# Nanobody substitutions at an interface with an antibiotic biosynthesis monooxygenase

Target, antibiotic biosynthesis monooxygenase from Actinomycetes: MTNQQNQSPYILVNTFTAIQGGIDALSAFQLTEMQDLRDEATEHGWLSNEVYQSQDGASLIVITRFLSEEAKNSWGRTERFRRHVEALEPLVQNVTSIPVTFLAAHGQSVMIQE

Starting nanobody, numbered sequentially along the chain: EVQLVESGGGLVQAGGSLRLFCAASGFTISRNNIAWLRQAPGKRREWVATITIGGSTEYADSVKDRFTISRDNAKNTVSLQMNSLKPEDTAIYFCARVLNVFGLWFPSPGKYWGQGTQVTVSS

Predicted complex (target, then binder):
């Protein structure tokens, strides 16, 4: 049974506001964790991450895609993700995660590979 | 120094009400997401309710419609009104700074926790 053909991904726009002077530590942490989490998160339906640093140096913006909202919740309930958030906490003033709906794109699409 | 201090716990009969308070010093409550969590003996801490920076409120299903979280910016406090209490609400109640990551609430470790206040609901 195929379940990939017509599903829209569940998309979150996440903004991590760094502690004062902490953007380099936050960036390094998130990039390392993205590598370290990949296999387990993928088992829970993690599809992609795109990591951006704001040009004012205050924030990271991360666009995260999951197979579904239930996949995101399944990953979010893991002990590994809980430990990730615990380690993240001293590096940020705040985090917001906003679910979004894809409306349109212009230009070349990023190739999505399994 | 950052501190959160809980108060207002006590013994109450089932069906009764109790109001908990969380007072902050060393940081501004209105600039943080603040949650109540609880821990019954032998169980993991569980999330109860959150009030966000923007003033929105969220509740665990088990307490929805019985508990109300609110904030007093002038006093730098958060409170939890607990109505229709049940024996299963018996726990130590903590307030903590929390982060929302992926739409889920995660408590900050360490310094953004209070010592807790005991709530005991007798049948």
């Amino acid at each position: 049974m195929t379940n990939q053909q017509n599903q829209s991904p569940y998309i979150l726009v996440n903004t991590f506001t760094a502690i004062q002077g902490g953007i380099d530590a936050l960036s390094a942490f998130q990039l390392t964790e993205m590598q370290d989490l990949r296999d387990e998160a993928t088992e829970h339906g993690w599809l992609s991450n795109e990591v951006y640093q704001s040009q004012d140096g205050a924030s990271l913006i991360v666009i995260t895609r999951f197979l579904s909202e239930e996949a995101k919740n399944s990953w979010g309930r893991t002990e590994r993700f809980r430990r990730h958030v615990e380690a993240l906490e001293p590096l940020v003033q705040n985090v917001t995660s906003i679910p979004v709906t894809f409306l349109a794109a212009h230009g070349q699409s990023v190739m999505i590979q399994e | 120094e950052v501190q959160l201090v809980e108060s207002g716990g006590g013994l109450v009969q089932a069906g009764g009400s109790l109001r908990l308070f969380c007072a902050a010093s060393g940081f501004t409550i209105s600039r943080n997401n603040i949650a109540w969590l609880r821990q019954a003996p032998g169980k993991r801490r569980e999330w109860v309710a959150t009030i966000t920076i923007g003033g929105s409120t969220e509740y665990a299903d088990s307490v929805k419609d019985r508990f109300t979280i609110s904030r007093d910016n002038a006093k730098n406090t958060v409170s939890l009104q607990m109505n229709s209490l049940k024996p299963e609400d018996t726990a130590i109640y903590f307030c903590a700074r929390v982060l929302n990551v992926f739409g889920l609430w995660f408590p900050s470790p360490g310094k953004y926790w209070g010592q807790g206040t005991q709530v005991t609901v007798s049948s």

All structures and effects on binding described here come from computation rather than experiment.

## CDR3 along the target helix

R97N+L104T is predicted to destabilize the complex greatly, so the starting nanobody remains the baseline. There, binder Arg97 forms a salt bridge with target Glu89 and a hydrogen bond to the target's Gln93 backbone, while binder Leu104 rests against target Gly76. Asparagine lacks arginine's charge and reach, and threonine offers less nonpolar surface than leucine. Either loss could matter, but the mutant cannot be placed reliably on the target.

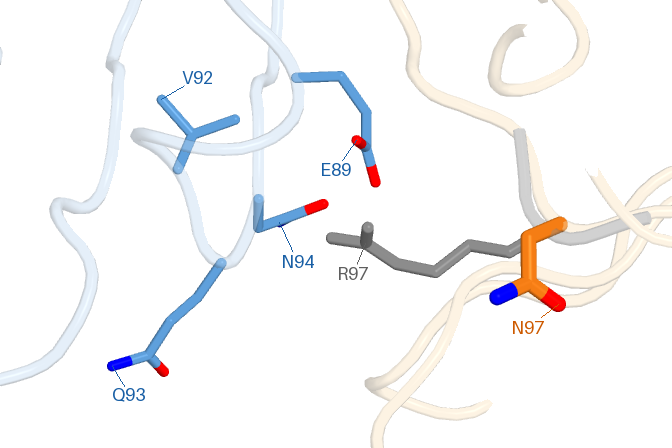
Binder R97N, with the old side chain in gray, the new one in orange and target Glu89, Val92, Gln93 and Asn94 in blue. Throughout, dashed lines are the polar contacts of just the one model drawn; the text goes by what most predictions agree on, which may be fewer bonds.

With F106N+P109G+Y112F, the modelled interaction gets weaker, and the baseline stands. Before substitution, binder Phe106 covers target Phe81 and Val85, and binder Pro109 lies against target Glu89, which binder Tyr112 only grazes. A small polar asparagine plausibly suits the hydrophobic Phe81 patch poorly, although the mutant's binding geometry is uncertain.

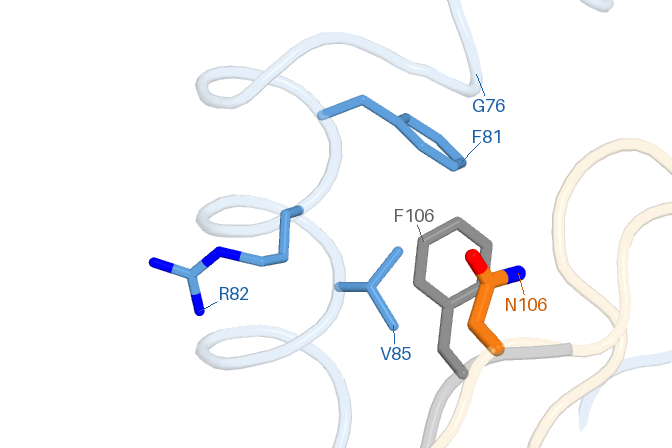
Binder F106N with target Gly76, Phe81, Arg82 and Val85.

I53T+G103N+S108G+P109S is predicted to stabilize the complex and becomes the baseline. Binder Asn103 extends glycine's faint contacts with target Lys72 and Ser97 to Tyr10, Leu12 and Pro99. Binder Ser109 meets target Glu89 more lightly than proline does, Gly108 stays marginal, and Thr53 has no persistent partner. Binder Val101 also loses target Val95, so the contacts do not clearly explain the gain.

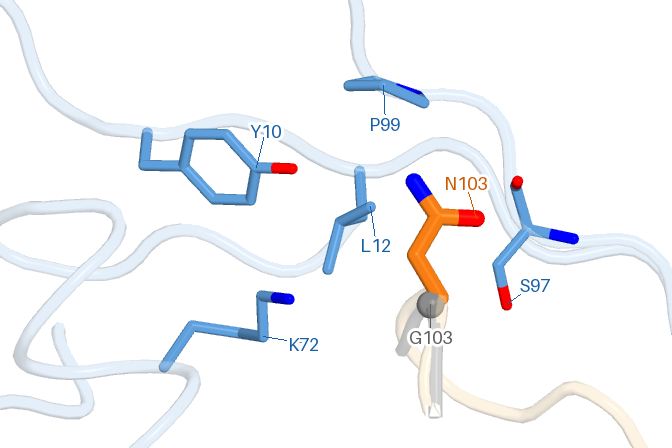
Binder G103N with target Tyr10, Leu12, Lys72, Ser97 and Pro99.

## CDR1 and the flanks of CDR3

I29V+R31I+W105Q leaves predicted stability essentially unchanged and is not retained. Binder Ile31 gains a backbone hydrogen bond to target Asn94, while positions 29 and 105 have no lasting contact before or after. The nanobody shifts: its Asn100 engages target Gly76 and Phe81, but its Val101 leaves target Phe81 and Val85. Such gains and losses may cancel.

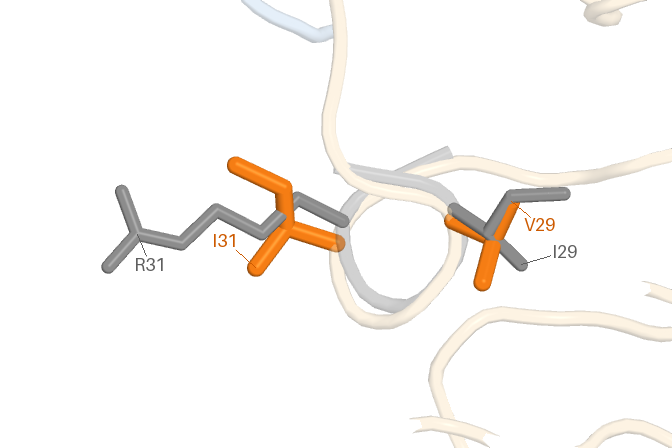
Binder R31I and I29V, with the previous binder superimposed on the mutant's pose.

For P107R+Y112R, the modelled interaction gets much weaker, and the baseline is kept. Binder Tyr112 sits against target Glu89 in the baseline, whereas binder Pro107 makes no consistent contact. Arginine might seem a natural partner for glutamate, yet no dependable arrangement emerges. Lost aromatic packing or a loop loosened by removing proline could be responsible.

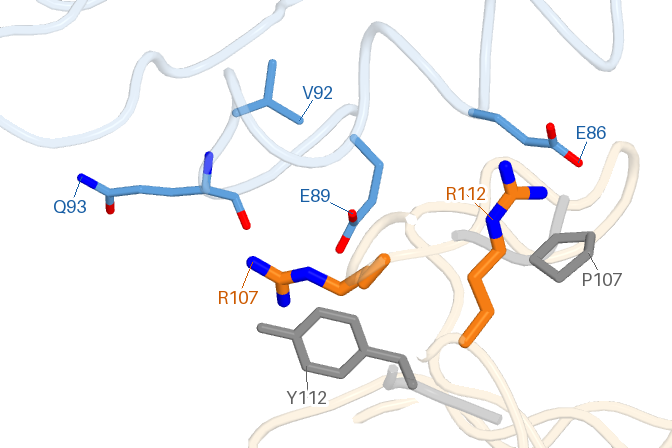
Binder Y112R and P107R, overlaid on the baseline pose, with target Glu86, Glu89, Val92 and Gln93.

R31I+N33D strengthens the modelled interaction and is carried forward. Unlike the arginine it replaces, binder Ile31 packs against target Asn94; binder position 33 remains without a regular partner. Binder Thr28 and Asn32 gain hydrogen bonds to target Gln93, and framework Val2 meets target Pro90. A compact nonpolar residue at 31 may help CDR1 settle here, but R31I also appears in the earlier neutral mutant, so any benefit seems to depend on context.

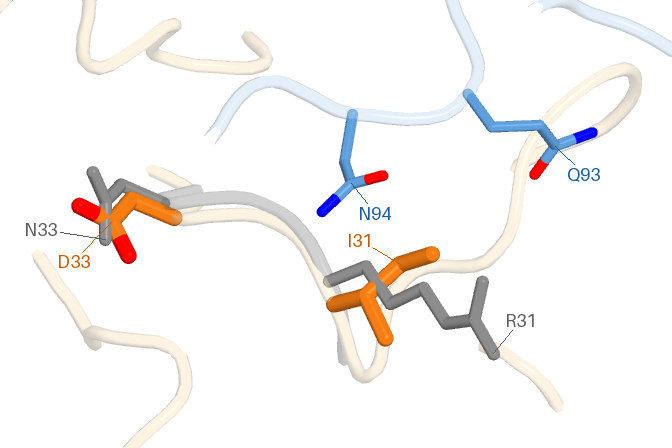
Binder R31I and N33D with target Gln93 and Asn94, the previous binder being superimposed on the mutant's pose.

F27Y+L99V is predicted to destabilize the complex severely and is discarded. Binder Leu99 spans target Val85, Glu89 and Val92, whereas the shorter valine only brushes the first two. Binder Tyr27 loses the phenylalanine's contact with target Gln93, and the newly acquired contacts of binder Val2, Thr28 and Ile31 disappear. Binder Arg97 regains its salt bridge with target Glu89, which suggests that this ion pair cannot make up for a poorer overall fit.

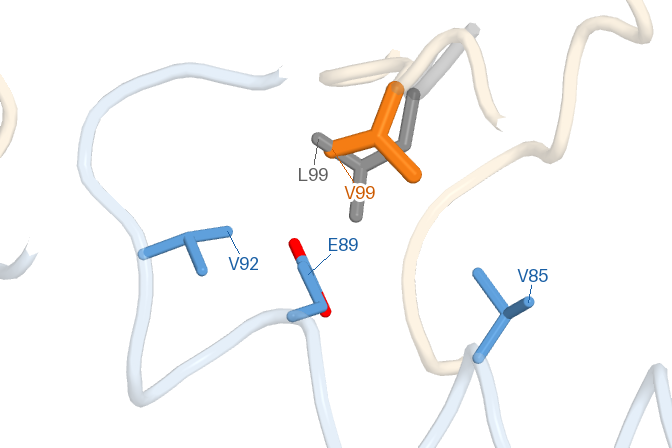
Binder L99V with target Val85, Glu89 and Val92.

## The CDR3 tip and the target sheet

T28S+F102N+F106Y has little net effect on the modelled interaction, and the baseline stays. Binder Phe102 occupies a pocket lined by target Leu12, Asn14, Thr64, Phe66, Lys72 and Phe81. Asparagine fills less of it, but keeps the backbone hydrogen bonds to target Lys72 and Ser97 and adds bonds to Asn14. Binder Tyr106 bonds to the target's Gly76 backbone, while binder Ser28 loses threonine's bonds to target Gln93. The new polar contacts may offset what is lost.

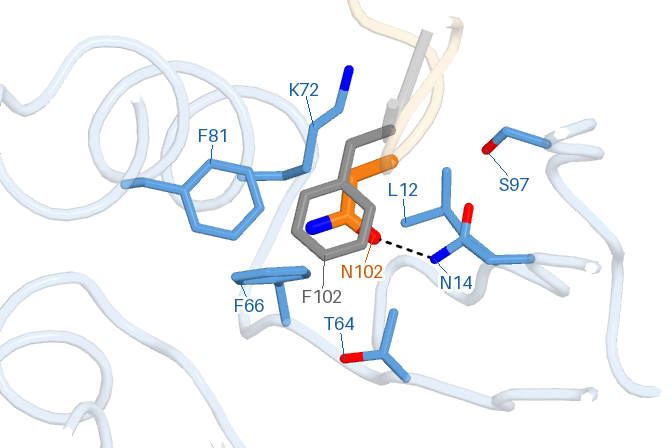
Binder F102N with target Leu12, Asn14, Thr64, Phe66, Lys72, Phe81 and Ser97.

With I29V+F102G+W105Q, the modelled interaction gets stronger, giving a new baseline. Binder Gly102 gives up all the ring's packing yet preserves the backbone hydrogen bonds to target Lys72 and Ser97. Binder positions 29 and 105 still have no lasting target partner. The ring thus appears dispensable, but the contacts do not account for the improvement, and no single substitution can be credited.

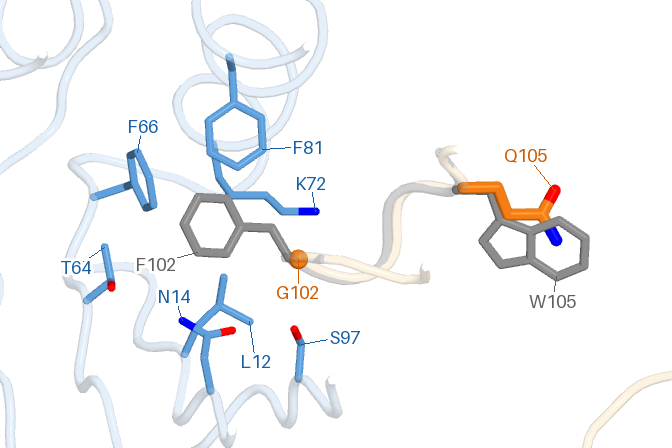
Binder F102G and W105Q with target Leu12, Asn14, Thr64, Phe66, Lys72, Phe81 and Ser97.

F27S+R97K+G102Y is predicted to destabilize the complex and is not adopted. Binder Tyr102 refills the pocket, reaching target Trp75, but lacks glycine's backbone bonds. Binder Arg97 bonds to the target backbone at Glu89, Val92 and Gln93; lysine, without the broad guanidinium group, retains only Val92. Binder Ser27 also loses the ring contact with target Gln93. Filling the pocket apparently fails to compensate for these losses.

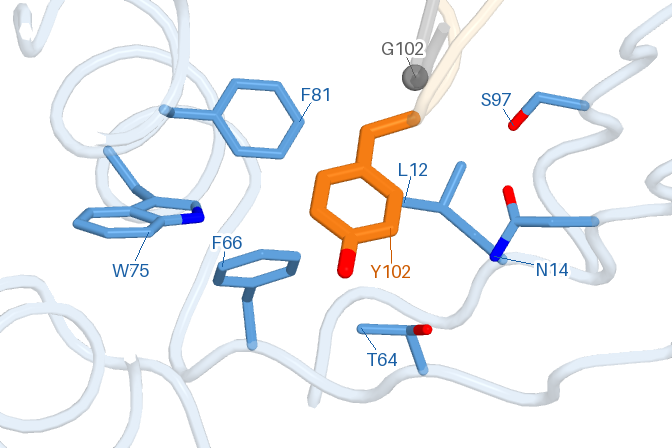
Binder G102Y with target Leu12, Asn14, Thr64, Phe66, Trp75, Phe81 and Ser97.

N32Y+G102F+F106Y+S109P makes the modelled interaction far weaker, leaving the baseline in place. Binder Phe102 recovers the pocket with its backbone bonds intact, and Tyr106 again bonds to target Gly76. However, binder Tyr32 and Pro109 offer only packing where their predecessors form hydrogen bonds to target Gln93 and Glu86, respectively. The nanobody moves, and its Val2 and Ile31 lose their packing. The cost may therefore arise outside the pocket.

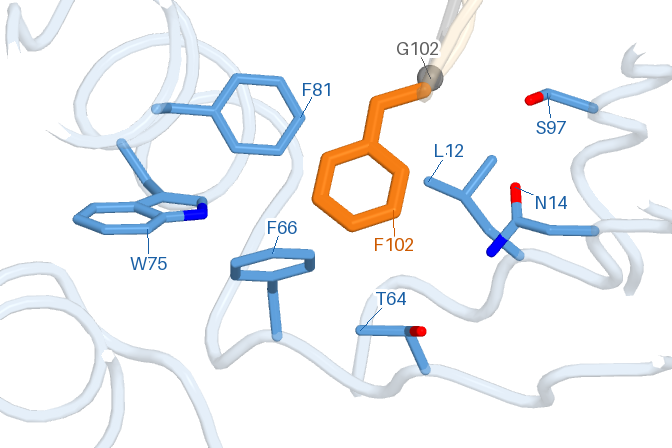
Binder G102F with target Leu12, Asn14, Thr64, Phe66, Trp75, Phe81 and Ser97.

N100S+V101Y+N103D is predicted to be roughly neutral and is not carried forward. Binder Ser100 remains peripheral, while Tyr101 keeps target Phe81 and trades Val85 for Leu12, Phe66 and Lys72. Binder Asp103 replaces light contacts with a salt bridge to target Lys72, but lies near the like-charged target Glu69. That repulsion, with lost hydrogen bonds from binder Gly102 to target Lys72 and binder Ser109 to target Glu86, may balance the gains.

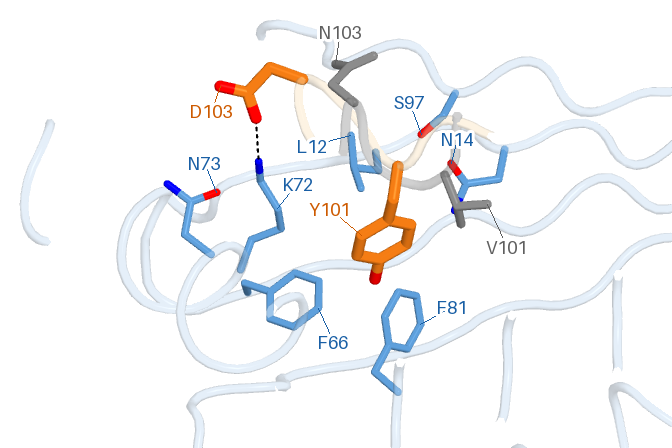
Binder V101Y and N103D with target Leu12, Asn14, Phe66, Lys72, Asn73, Phe81 and Ser97.

## CDR3 from tip to base

N103Y+Y112K is predicted to destabilize the complex sharply, so the baseline holds. Binder Tyr112 lies across target Glu89 and Pro90, and binder Asn103 skims the target sheet. The mutant has no trustworthy placement. Tyrosine may crowd position 103, and the result echoes the Y112R mutant, hinting that positive charge cannot replace the ring at 112.

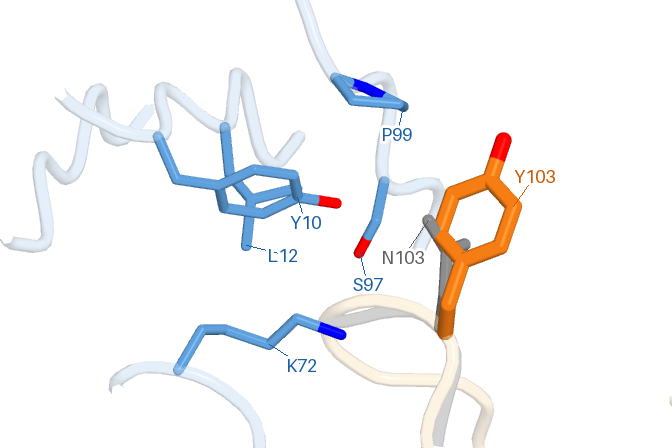
Binder N103Y with target Tyr10, Leu12, Lys72, Ser97 and Pro99.

With F106I+S109Y, the modelled interaction becomes much weaker, and neither substitution is kept. In the baseline, binder Phe106 covers target Phe81, Arg82 and Val85, and binder Ser109 hydrogen-bonds to target Glu86. Branched isoleucine lacks the ring's flat face, and tyrosine is probably too long to reproduce serine's bond, but the mutant's own contacts are unresolved.

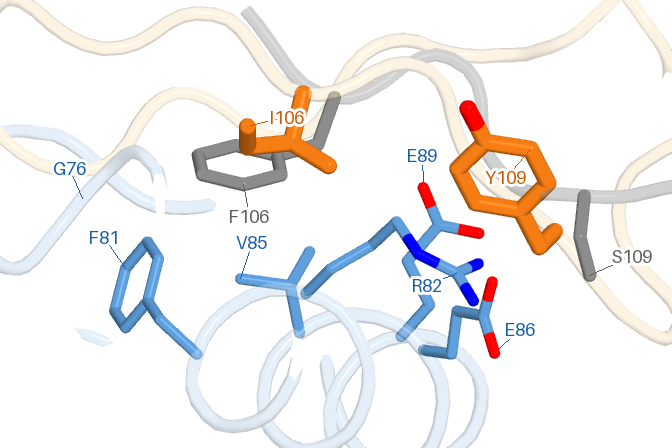
Binder F106I and S109Y with target Gly76, Phe81, Arg82, Val85, Glu86 and Glu89.

G102F+N103L+S109P brings a large predicted destabilization and is set aside. No reliable geometry shows whether the backbone bonds at binder position 102 survive. Leucine removes the polar amide near target Lys72, and proline cannot donate serine's hydrogen bond to target Glu86. Both mutants containing G102F also carry S109P, so the effects of these reversions cannot be separated.

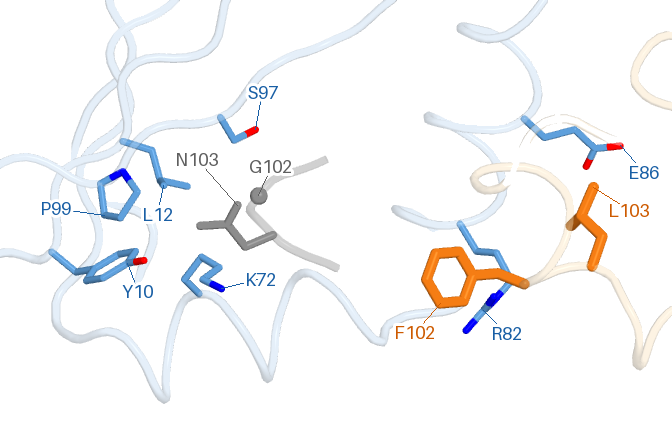
Binder G102F and N103L, overlaid on the baseline pose, with target Tyr10, Leu12, Lys72, Arg82, Glu86, Ser97 and Pro99.

R97V+G108K+K111H greatly weakens the modelled interaction, and the baseline is retained. Binder Gly108 and Lys111 make only glancing contact with target Glu89 and Glu86, respectively, whereas binder Arg97 supplies side-chain hydrogen bonds that valine cannot. Their loss is a plausible cause, though replacing glycine could also strain the loop, and the mutant's orientation remains undetermined.

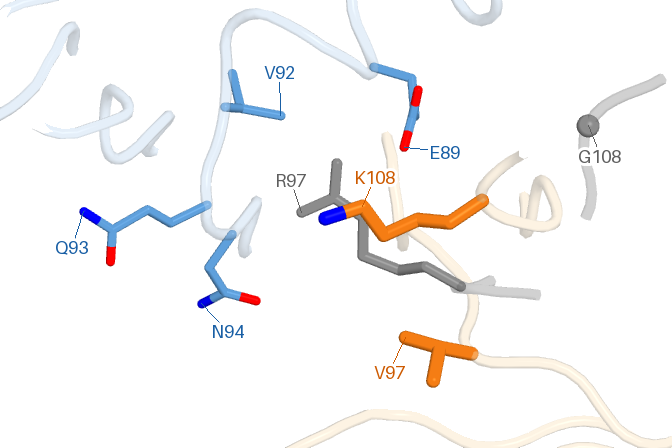
Binder R97V and G108K with target Glu89, Val92, Gln93 and Asn94.

## The whole interface

The best design combines I53T+G103N+S108G+P109S, R31I+N33D and I29V+F102G+W105Q. Its modelled interaction is far stronger than the starting nanobody's, and its interface is predicted with moderate confidence.

Final sequence: EVQLVESGGGLVQAGGSLRLFCAASGFTVSINDIAWLRQAPGKRREWVATITTGGSTEYADSVKDRFTISRDNAKNTVSLQMNSLKPEDTAIYFCARVLNVGNLQFPGSGKYWGQGTQVTVSS

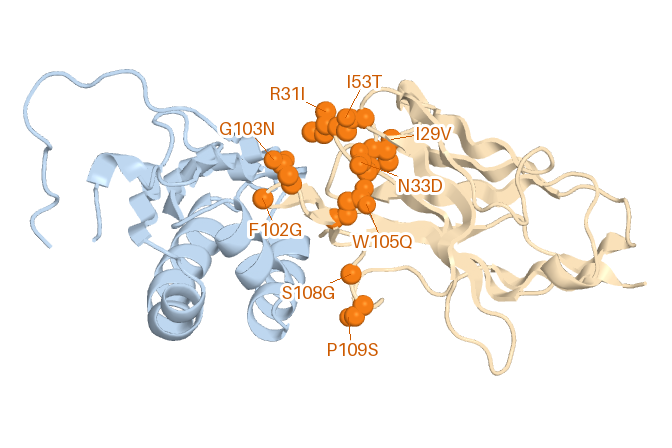
The final complex, with the target in pale blue, the binder in pale orange and side chains that differ from the start as orange spheres.

Because every mutant combines substitutions, preferences at individual positions are inferred. Along the target surface from Phe81 to Val92, the predictions favor nonpolar binder residues Leu99 and Val101, aromatic rings at 106 and 112, and a small hydrogen-bond donor at 109 facing target Glu86. Arginine is favored at binder position 97, where it bonds to the target backbone. Binder Leu104 and Val2 add packing against target Gly76 and Pro90.

Around target Gln93 and Asn94, the predictions favor a close-fitting CDR1, with packing from Phe27 and Ile31 and hydrogen bonds from Asn32 and the Gly26 and Thr28 backbones. At the CDR3 tip, glycine at 102 suffices for backbone bonds to target Lys72 and Ser97, beside a modest polar residue at 103; the neighboring pocket need not be filled.

The predictions disfavor combinations that replace binder Arg97, shorten Leu99, remove the ring at 27, 106 or 112, put a bulky hydrophobic residue at 103, or exchange Ser109 for proline or tyrosine.